The starting design is a 125-residue nanobody that sits against a largely helical surface of a ProQ/FINO family protein from Yersinia, touching it with all three CDR loops. The structures and outcomes described here are computed predictions, plausible but untested by experiment.

Target sequence: MSIMQGDWPALFNSQQPRLMTINIREDFYHDTERRALPLSHKVLCRCLRAITRSPNYLSQILMDAPRYDLDGVAHGQVTGQEYQYALECLAKMN

Starting nanobody: QVQLVESGGGSVQAGGSLRLSCAASGSTDDIDAVGWFRQAPGKEREGVAALLRSGGSTYYADSVKGRFTVSLDNAKNTVYLQMNSLKPEDTALYYCAADDNLIVINQLNTGYQYWGQGTQVTVSA

A model of the two together, with the target as the first chain:
Amino acid sequence: MSIMQGDWPALFNSQQPRLMTINIREDFYHDTERRALPLSHKVLCRCLRAITRSPNYLSQILMDAPRYDLDGVAHGQVTGQEYQYALECLAKMN
Amino acid sequence: QVQLVESGGGSVQAGGSLRLSCAASGSTDDIDAVGWFRQAPGKEREGVAALLRSGGSTYYADSVKGRFTVSLDNAKNTVYLQMNSLKPEDTALYYCAADDNLIVINQLNTGYQYWGQGTQVTVSA
């Protein structure tokens, strides 16, 4: 989280990441290349997986909850399928 | 670090069946989902079917529900797409795709990280 926090503060505050838009990984790739950030796609993927698989993130995936882009603008909402998958992930945590 | 190789494509008459295979190799332990996608000439790539490794849930595009079945053989690291009652509109290049973080993509979203090179399916009237 700390690596991402400096470069995308609209999504990654000090306490809790915001729910991110579907397919945001491609947006991180594009923004990283555009800004010449010293982050590989591999590092981005590993960080995103750690953030999005945490109980803190998964517990926010509720029906119709808004999702946010890199700039913190609301774009899209949680669907029923996404909610069900998040529940499965939470159930398997330990 | 995941490689995907599709096979099983070919030509068939409408109403026929084909089974596509996708053999996965490399660092596959972290893969959350495998999906099948297709792209017809002049059209955008679209999701066809997906299988979640956790729980084995499956998802299908409306255009293929009841006709296509996705399945997984863990022992062989191979995903199959059984295509029945094929129609000319199913003609396309079919891709296998895999992803290690389904939380950041939808099950049928084209944002999967790993892709095969595709196998052609042609359905004649």
């Amino acid at each position: 989280m700390s690596i991402m926090q400096g470069d995308w503060p609209a999504l990654f505050n000090s306490q809790q990441p915001r729910l991110m838009t579907i397919n945001i990984r491609e947006d991180f790739y594009h923004d990283t290349e555009r800004r010449a950030l010293p982050l590989s796609h591999k590092v981005l993927c590993r960080c995103l997986r750690a953030i999005t698989r945490s109980p803190n993130y998964l517990s926010q995936i509720l029906m119709d909850a808004p999702r946010y882009d890199l700039d913190g603008v609301a774009h899209g909402q949680v669907t029923g399928q996404e909610y069900q998958y998040a529940l499965e992930c939470l159930a398997k945590m330990n | 670090q995941v490689q995907l190789v599709e096979s099983g494509g070919g030509s068939v008459q409408a109403g026929g069946s084909l089974r596509l295979s996708c053999a996965a190799s490399g660092s596959t332990d972290d893969i959350d989902a495998v999906g099948w996608f297709r792209q017809a000439p002049g059209k955008e790539r679209e999701g066809v079917a997906a299988l979640l490794r956790s729980g084995g849930s499956t998802y299908y595009a409306d255009s293929v529900k009841g006709r296509f079945t996705v399945s997984l053989d863990n022992a062989k690291n191979t995903v199959y797409l059984q295509m029945n009652s094929l129609k000319p509109e199913d003609t396309a290049l079919y891709y296998c795709a895999a992803d290690d973080n389904l939380i950041v993509i939808n099950q049928l979203n084209t944002g999967y990280q790993y892709w095969g090179q595709g196998t052609q399916v042609t359905v004649s009237a």

Residues are numbered sequentially along each chain, without an antibody scheme. The binder's Asp32, in CDR1, forms salt bridges with target Arg49 and Arg53, and Asp99, in CDR3, forms another with target Arg25. Further along CDR3, Leu102, Ile103 and Val104 cover the surface around target Thr52 and Tyr85, while CDR2 lies beside target Gln81, Tyr85 and Lys92. This design is the first baseline, and a variant takes over that role only by improving on it.

The first variant has tyrosine in place of Asp32 and tryptophan in place of Asp100, and is expected to hurt greatly. Besides its salt bridges, Asp32 makes a hydrogen bond to target Tyr85, and the backbone of Asp100, in CDR3, bonds to target Arg49. The variant cannot be placed reliably on the target. Trading acids for bulky rings beside arginines probably sacrifices charge complementarity, though neither replacement can be singled out.

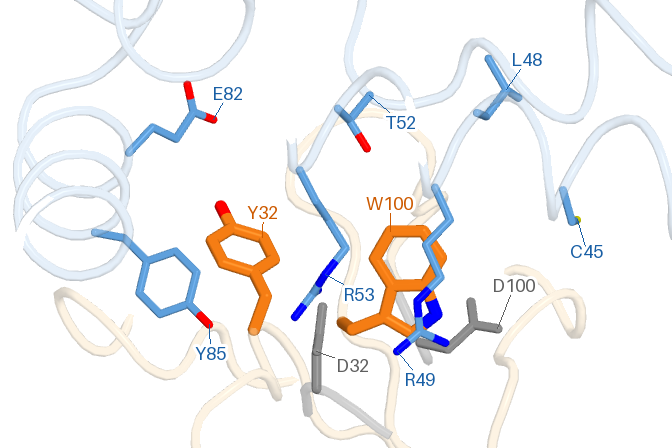
Tyrosine in place of Asp32 and tryptophan in place of Asp100, with old side chains gray, new ones orange, and target residues, including Arg49, Arg53 and Tyr85, blue. These views use one predicted model apiece and draw its polar contacts as dashes; the text follows the consensus of the predictions, so the two can differ.

Arginine in place of Ile105, in CDR3, is also expected to hurt greatly. The isoleucine only grazes target Ile22, Asn23 and Arg25, and no dependable arrangement emerges for the arginine. Repulsion from target Arg25 is a plausible cause.

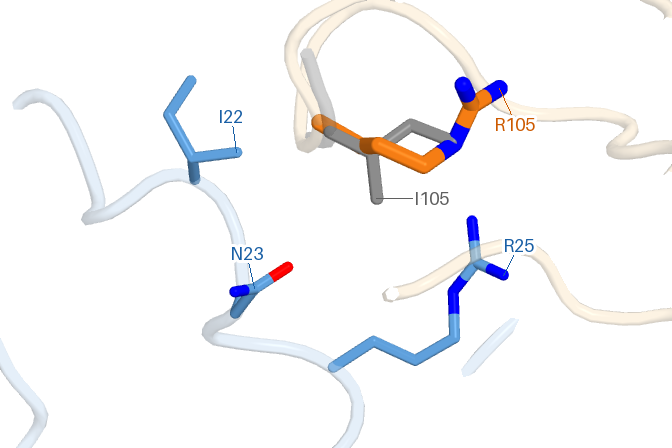
Arginine in place of Ile105, with target Ile22, Asn23 and Arg25.

Leucine in place of Asn109 is expected to hurt. This CDR3 asparagine rests against Asn23 in a target loop, whereas the leucine's position is uncertain. The side chains are similar in size, which suggests that the polar amide matters.

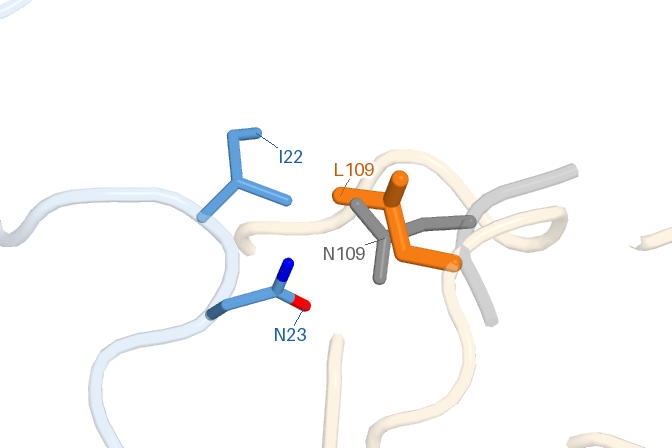
Leucine in place of Asn109, beside target Ile22 and Asn23.

Combining leucine in place of Asp30 with arginine in place of Tyr59 is expected to hurt. Asp30 of CDR1 brushes target Arg49, and Tyr59 of CDR2 lies against target Gln81. The new contacts are unresolved, but both replacements make the binder more positive, which may suit this basic surface poorly.

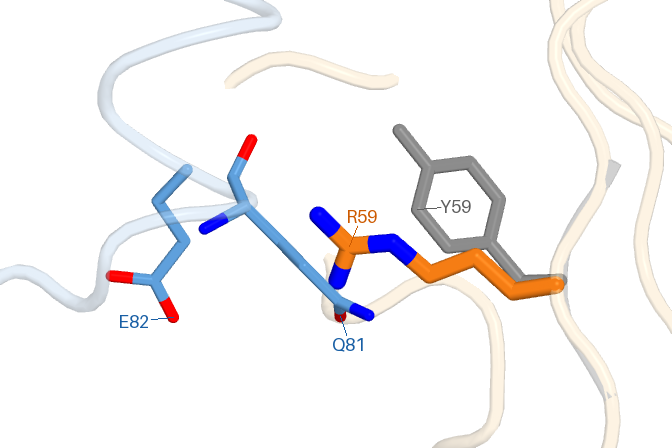
Arginine in place of Tyr59, overlaid on the baseline's pose near target Gln81 and Glu82.

A variant carrying phenylalanine in place of Leu52 and lysine in place of Asn109 is likewise expected to hurt. The original residues meet target Tyr85 and Asn23, respectively, and the altered binder has no clear placement. Either the ring's bulk or the loss of the amide might be responsible.

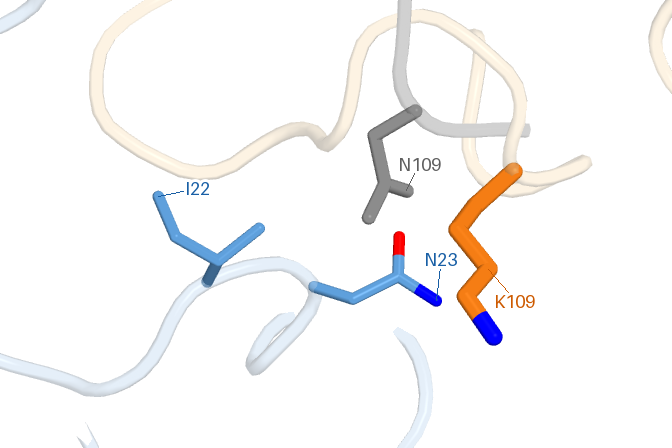
Lysine in place of Asn109, with target Ile22 and Asn23.

Asparagine in place of Gly111 is expected to hurt. This CDR3 glycine makes a backbone hydrogen bond to target Arg25, and the variant's structure is too uncertain to show whether it survives. Glycine takes little room and allows unusual backbone angles, either of which could matter here.

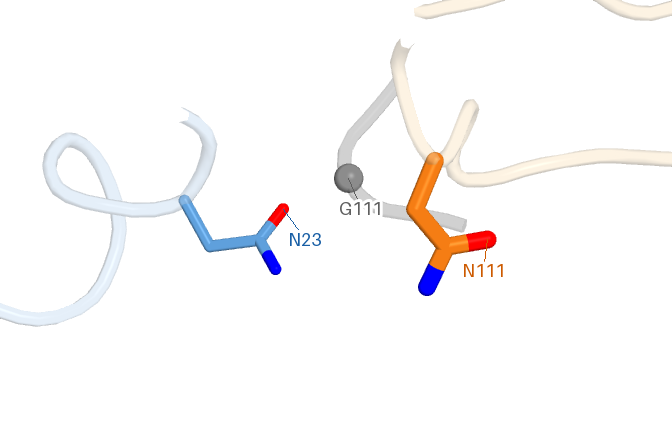
Asparagine in place of Gly111, near target Asn23.

Putting glutamate in place of Leu52, in CDR2, is expected to hurt. Leucine offers a nonpolar surface to the ring of target Tyr85. No trustworthy geometry is available for glutamate, but a carboxylate there would probably lose water without gaining a compensating charge.

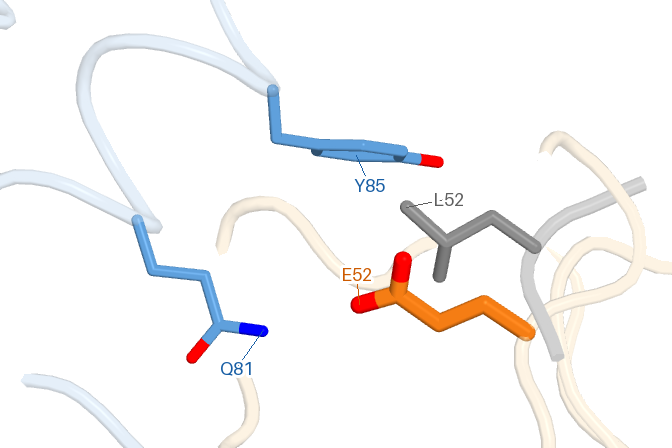
Glutamate in place of Leu52, with target Gln81 and Tyr85.

With asparagine in place of Ser57 and leucine in place of Asp99, the next variant is expected to hurt badly. Ser57 of CDR2 scarcely reaches target Glu88, while Asp99 pairs with target Arg25. How the variant sits is unclear, but leucine cannot keep that salt bridge, a possible cause that this double replacement does not isolate.

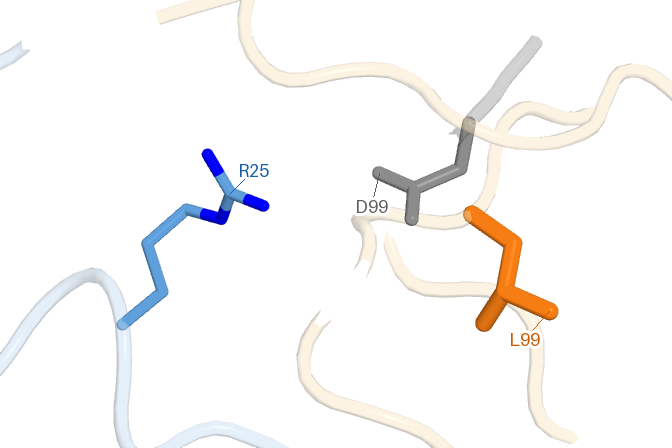
Leucine in place of Asp99, with target Arg25.

In CDR3, arginine in place of Gln107 is expected to hurt. The glutamine makes only glancing contact with target Gln81 and Tyr85, and the variant's orientation is unsettled. These contacts do not explain the result.

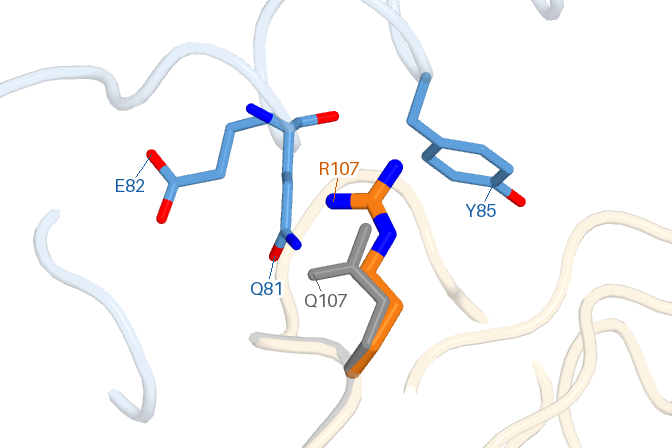
Arginine in place of Gln107, laid onto the baseline's pose beside target Gln81, Glu82 and Tyr85.

Together, leucine in place of Asp32 and tyrosine in place of Asp99 are expected to hurt severely. The aspartates pair with target Arg49, Arg53 and Arg25. Although the new complex cannot be modelled with confidence, neither incoming side chain can form a salt bridge, so lost charge pairing is the likely reason.

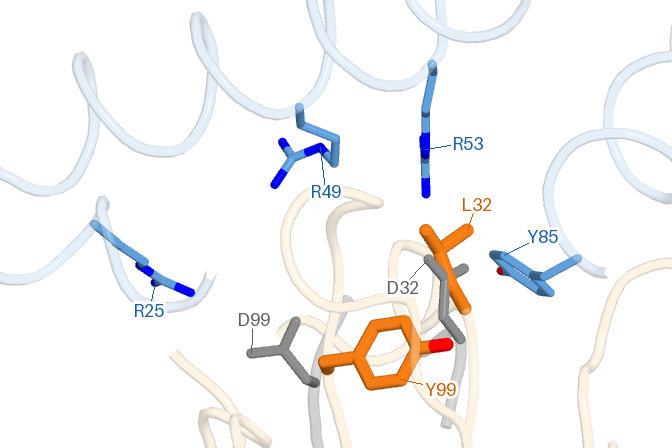
Leucine in place of Asp32 and tyrosine in place of Asp99, with target Arg25, Arg49, Arg53 and Tyr85.

Glutamate in place of Gly111 is expected to hurt. An acid might seem suited to a position whose backbone bonds to target Arg25, yet no convincing complex results. As with asparagine, the loop may accommodate a side chain poorly.

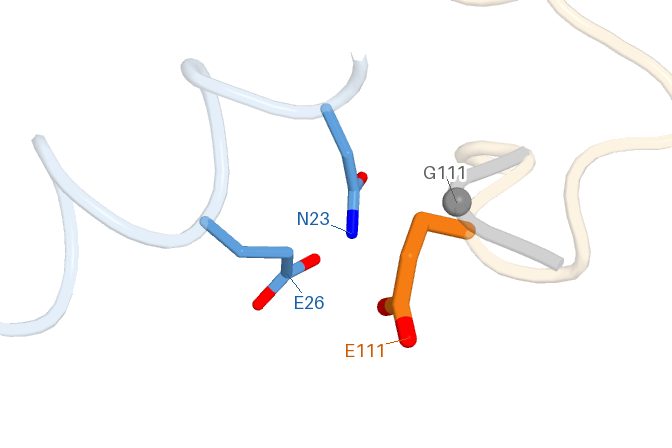
Glutamate in place of Gly111, superimposed on the baseline's pose near target Asn23 and Glu26.

Introducing histidine in place of Asn109 is also expected to hurt. The fate of the contact with target Asn23 cannot be determined. Since histidine can form hydrogen bonds, polarity alone seems insufficient, and the compact shape of the amide may count too.

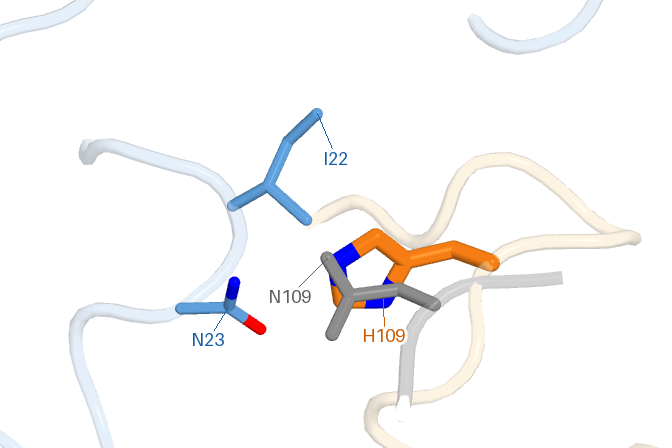
Histidine in place of Asn109, beside target Ile22 and Asn23.

Phenylalanine in place of Tyr59 is expected to hurt. The replacement removes only the hydroxyl from a side chain resting on target Gln81, yet leaves the binder's placement in doubt. The baseline shows no hydrogen bond from that hydroxyl to the target, so the cause remains open.

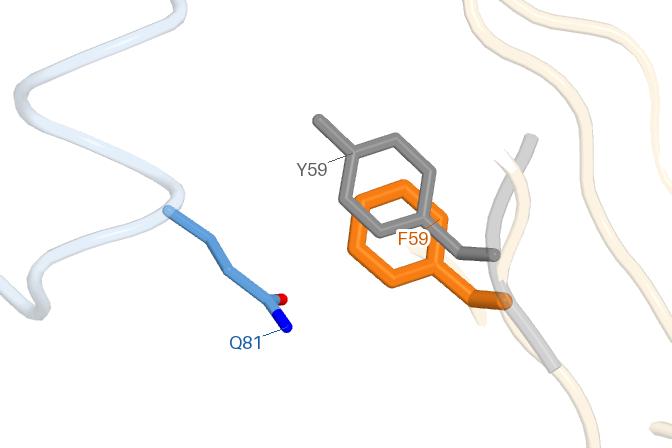
Phenylalanine in place of Tyr59, with target Gln81.

Isoleucine in place of Ser54, together with leucine in place of Val104, is expected to help. In CDR2, the serine's hydrogen bond to target Lys92 is lost, but isoleucine still touches that lysine and extends across target Tyr85, Glu88 and Cys89. In CDR3, leucine keeps valine's backbone hydrogen bond with target Asn23 and its contact with target Thr52, while also reaching target Met20, Ile24, Arg25 and Leu48. The binder's Asn109 gains a hydrogen bond to target Asn23 as well. Both replacements plausibly bury more nonpolar surface, although their shares cannot be separated, and both enter the new baseline.

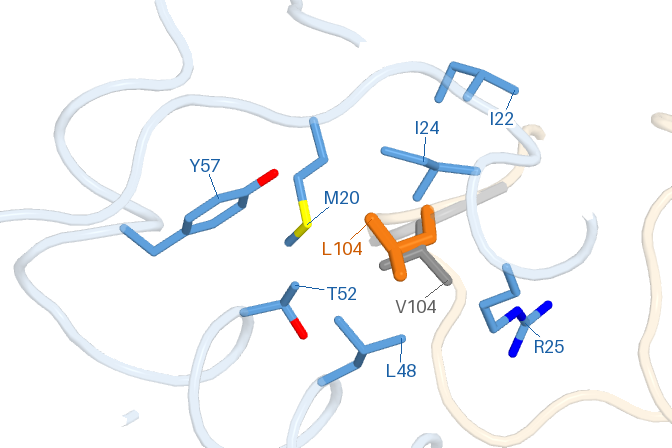
Leucine in place of Val104, among target Met20, Ile24, Arg25, Leu48 and Thr52.

On this baseline, arginine in place of Ile105 is expected to hurt. Where isoleucine makes only light contact, arginine forms a hydrogen bond to target Asn23 and a salt bridge with target Glu26. However, it also approaches the like charge of target Arg25, and the binder's Ile54 and Leu104 lose contact with target Tyr85 and Arg25, respectively. Repulsion and disturbed packing appear to outweigh the new bonds.

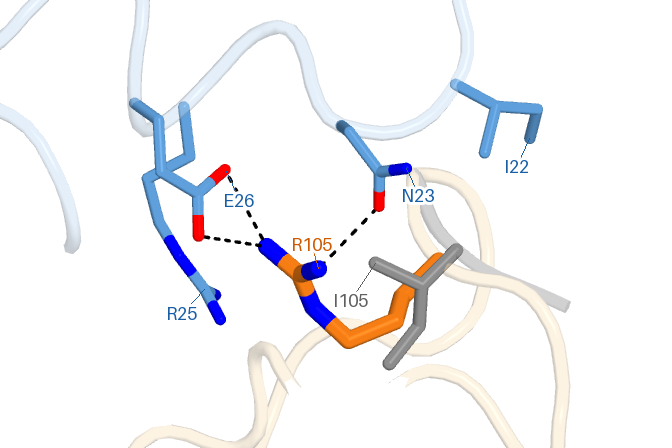
Arginine in place of Ile105, with target Asn23, Arg25 and Glu26.

Proline in place of Leu102 is expected to help greatly. Both residues lie against target Tyr85, and the binder's Ile103 actually loses contact with target Tyr57, Leu58 and Ile61, so the contacts do not account for the gain. Proline restricts backbone rotation and may hold CDR3 in a shape suited to the site. It is carried forward into the baseline.

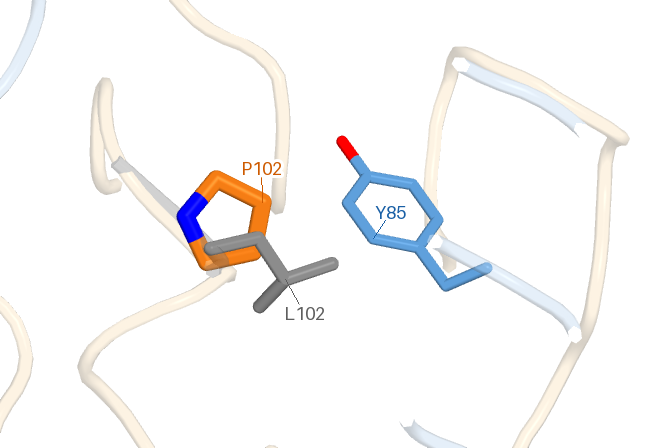
Proline in place of Leu102, beside target Tyr85.

Pairing proline in place of Ile54 with threonine in place of Gly111 is expected to hurt greatly. Proline retains contact with target Tyr85 and Lys92 but leaves Glu88 and Cys89, while threonine preserves the backbone bond to target Arg25. Reduced coverage of the target helix or strain in either binder loop could contribute.

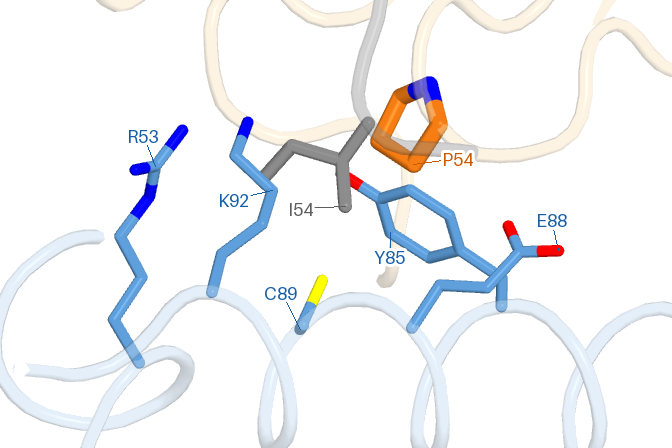
Proline in place of Ile54, with target Tyr85, Glu88, Cys89 and Lys92.

A variant with leucine in place of Ile54 and valine in place of Ile103 is expected to hurt. Leucine still meets target Tyr85, Glu88 and Cys89 but misses Lys92. Valine keeps the contacts with target Thr52 and Tyr85, using one carbon fewer. Either change could loosen the fit.

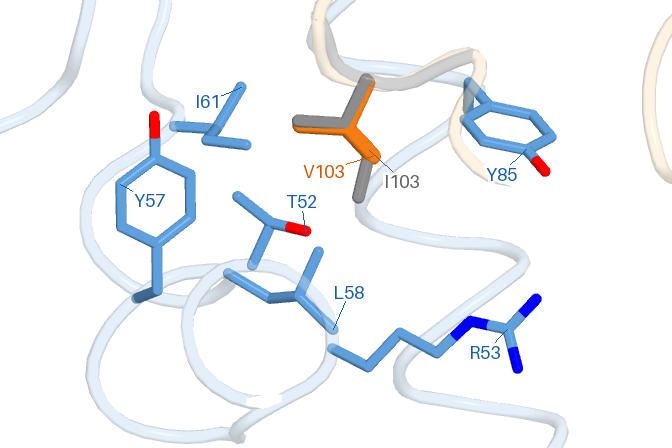
Valine in place of Ile103, among target Thr52, Tyr57, Leu58, Ile61 and Tyr85.

On its own, phenylalanine in place of Ile54 is expected to hurt severely. The ring touches target Tyr85 and Lys92 but gives up Glu88 and Cys89, and a regained contact between binder Ile103 and target Ile61 does not compensate. Shape appears to matter more than bulk here, with branched isoleucine following the helix better than a flat ring.

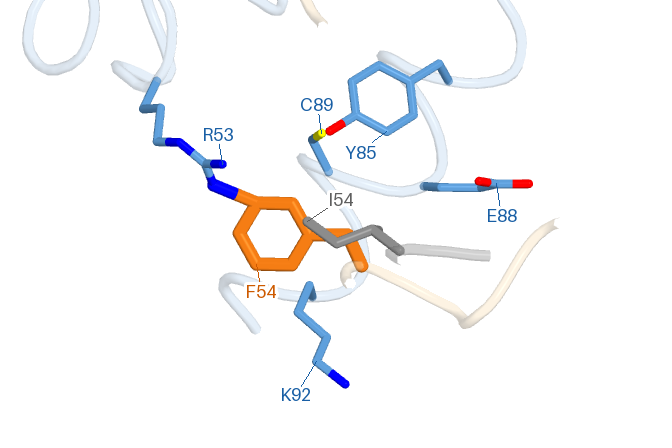
Phenylalanine in place of Ile54, with target Tyr85, Glu88, Cys89 and Lys92.

The best design overall has isoleucine in place of Ser54, proline in place of Leu102 and leucine in place of Val104. Together these are expected to help greatly relative to the start, and the interface is predicted with confidence.

Final nanobody: QVQLVESGGGSVQAGGSLRLSCAASGSTDDIDAVGWFRQAPGKEREGVAALLRIGGSTYYADSVKGRFTVSLDNAKNTVYLQMNSLKPEDTALYYCAADDNPILINQLNTGYQYWGQGTQVTVSA

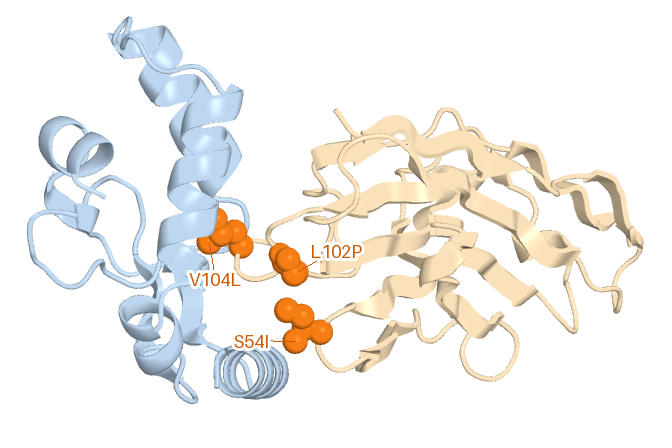
The whole final complex, with the target pale blue, the binder pale orange and the side chains that differ from the start as orange spheres.

Against this target, the predictions favor acidic side chains facing the arginines: binder Asp32 for target Arg49 and Arg53, and binder Asp99 and Asp100 for target Arg25. They also favor closely fitted aliphatic residues around target Tyr85, supplied by the binder's Leu52, Ile54, Pro102 and Ile103, with the proline giving the clearest individual gain. The binder's Leu104 reaches the patch formed by target Met20, Ile24 and Leu48 while its backbone pairs with target Asn23. Binder Tyr59, Asn109 and Gly111 are preferred to the alternatives tried. The predictions discourage removing the interface aspartates, placing arginine at binder position 105 or 107, putting an acid at 52, or substituting an aromatic ring at 54.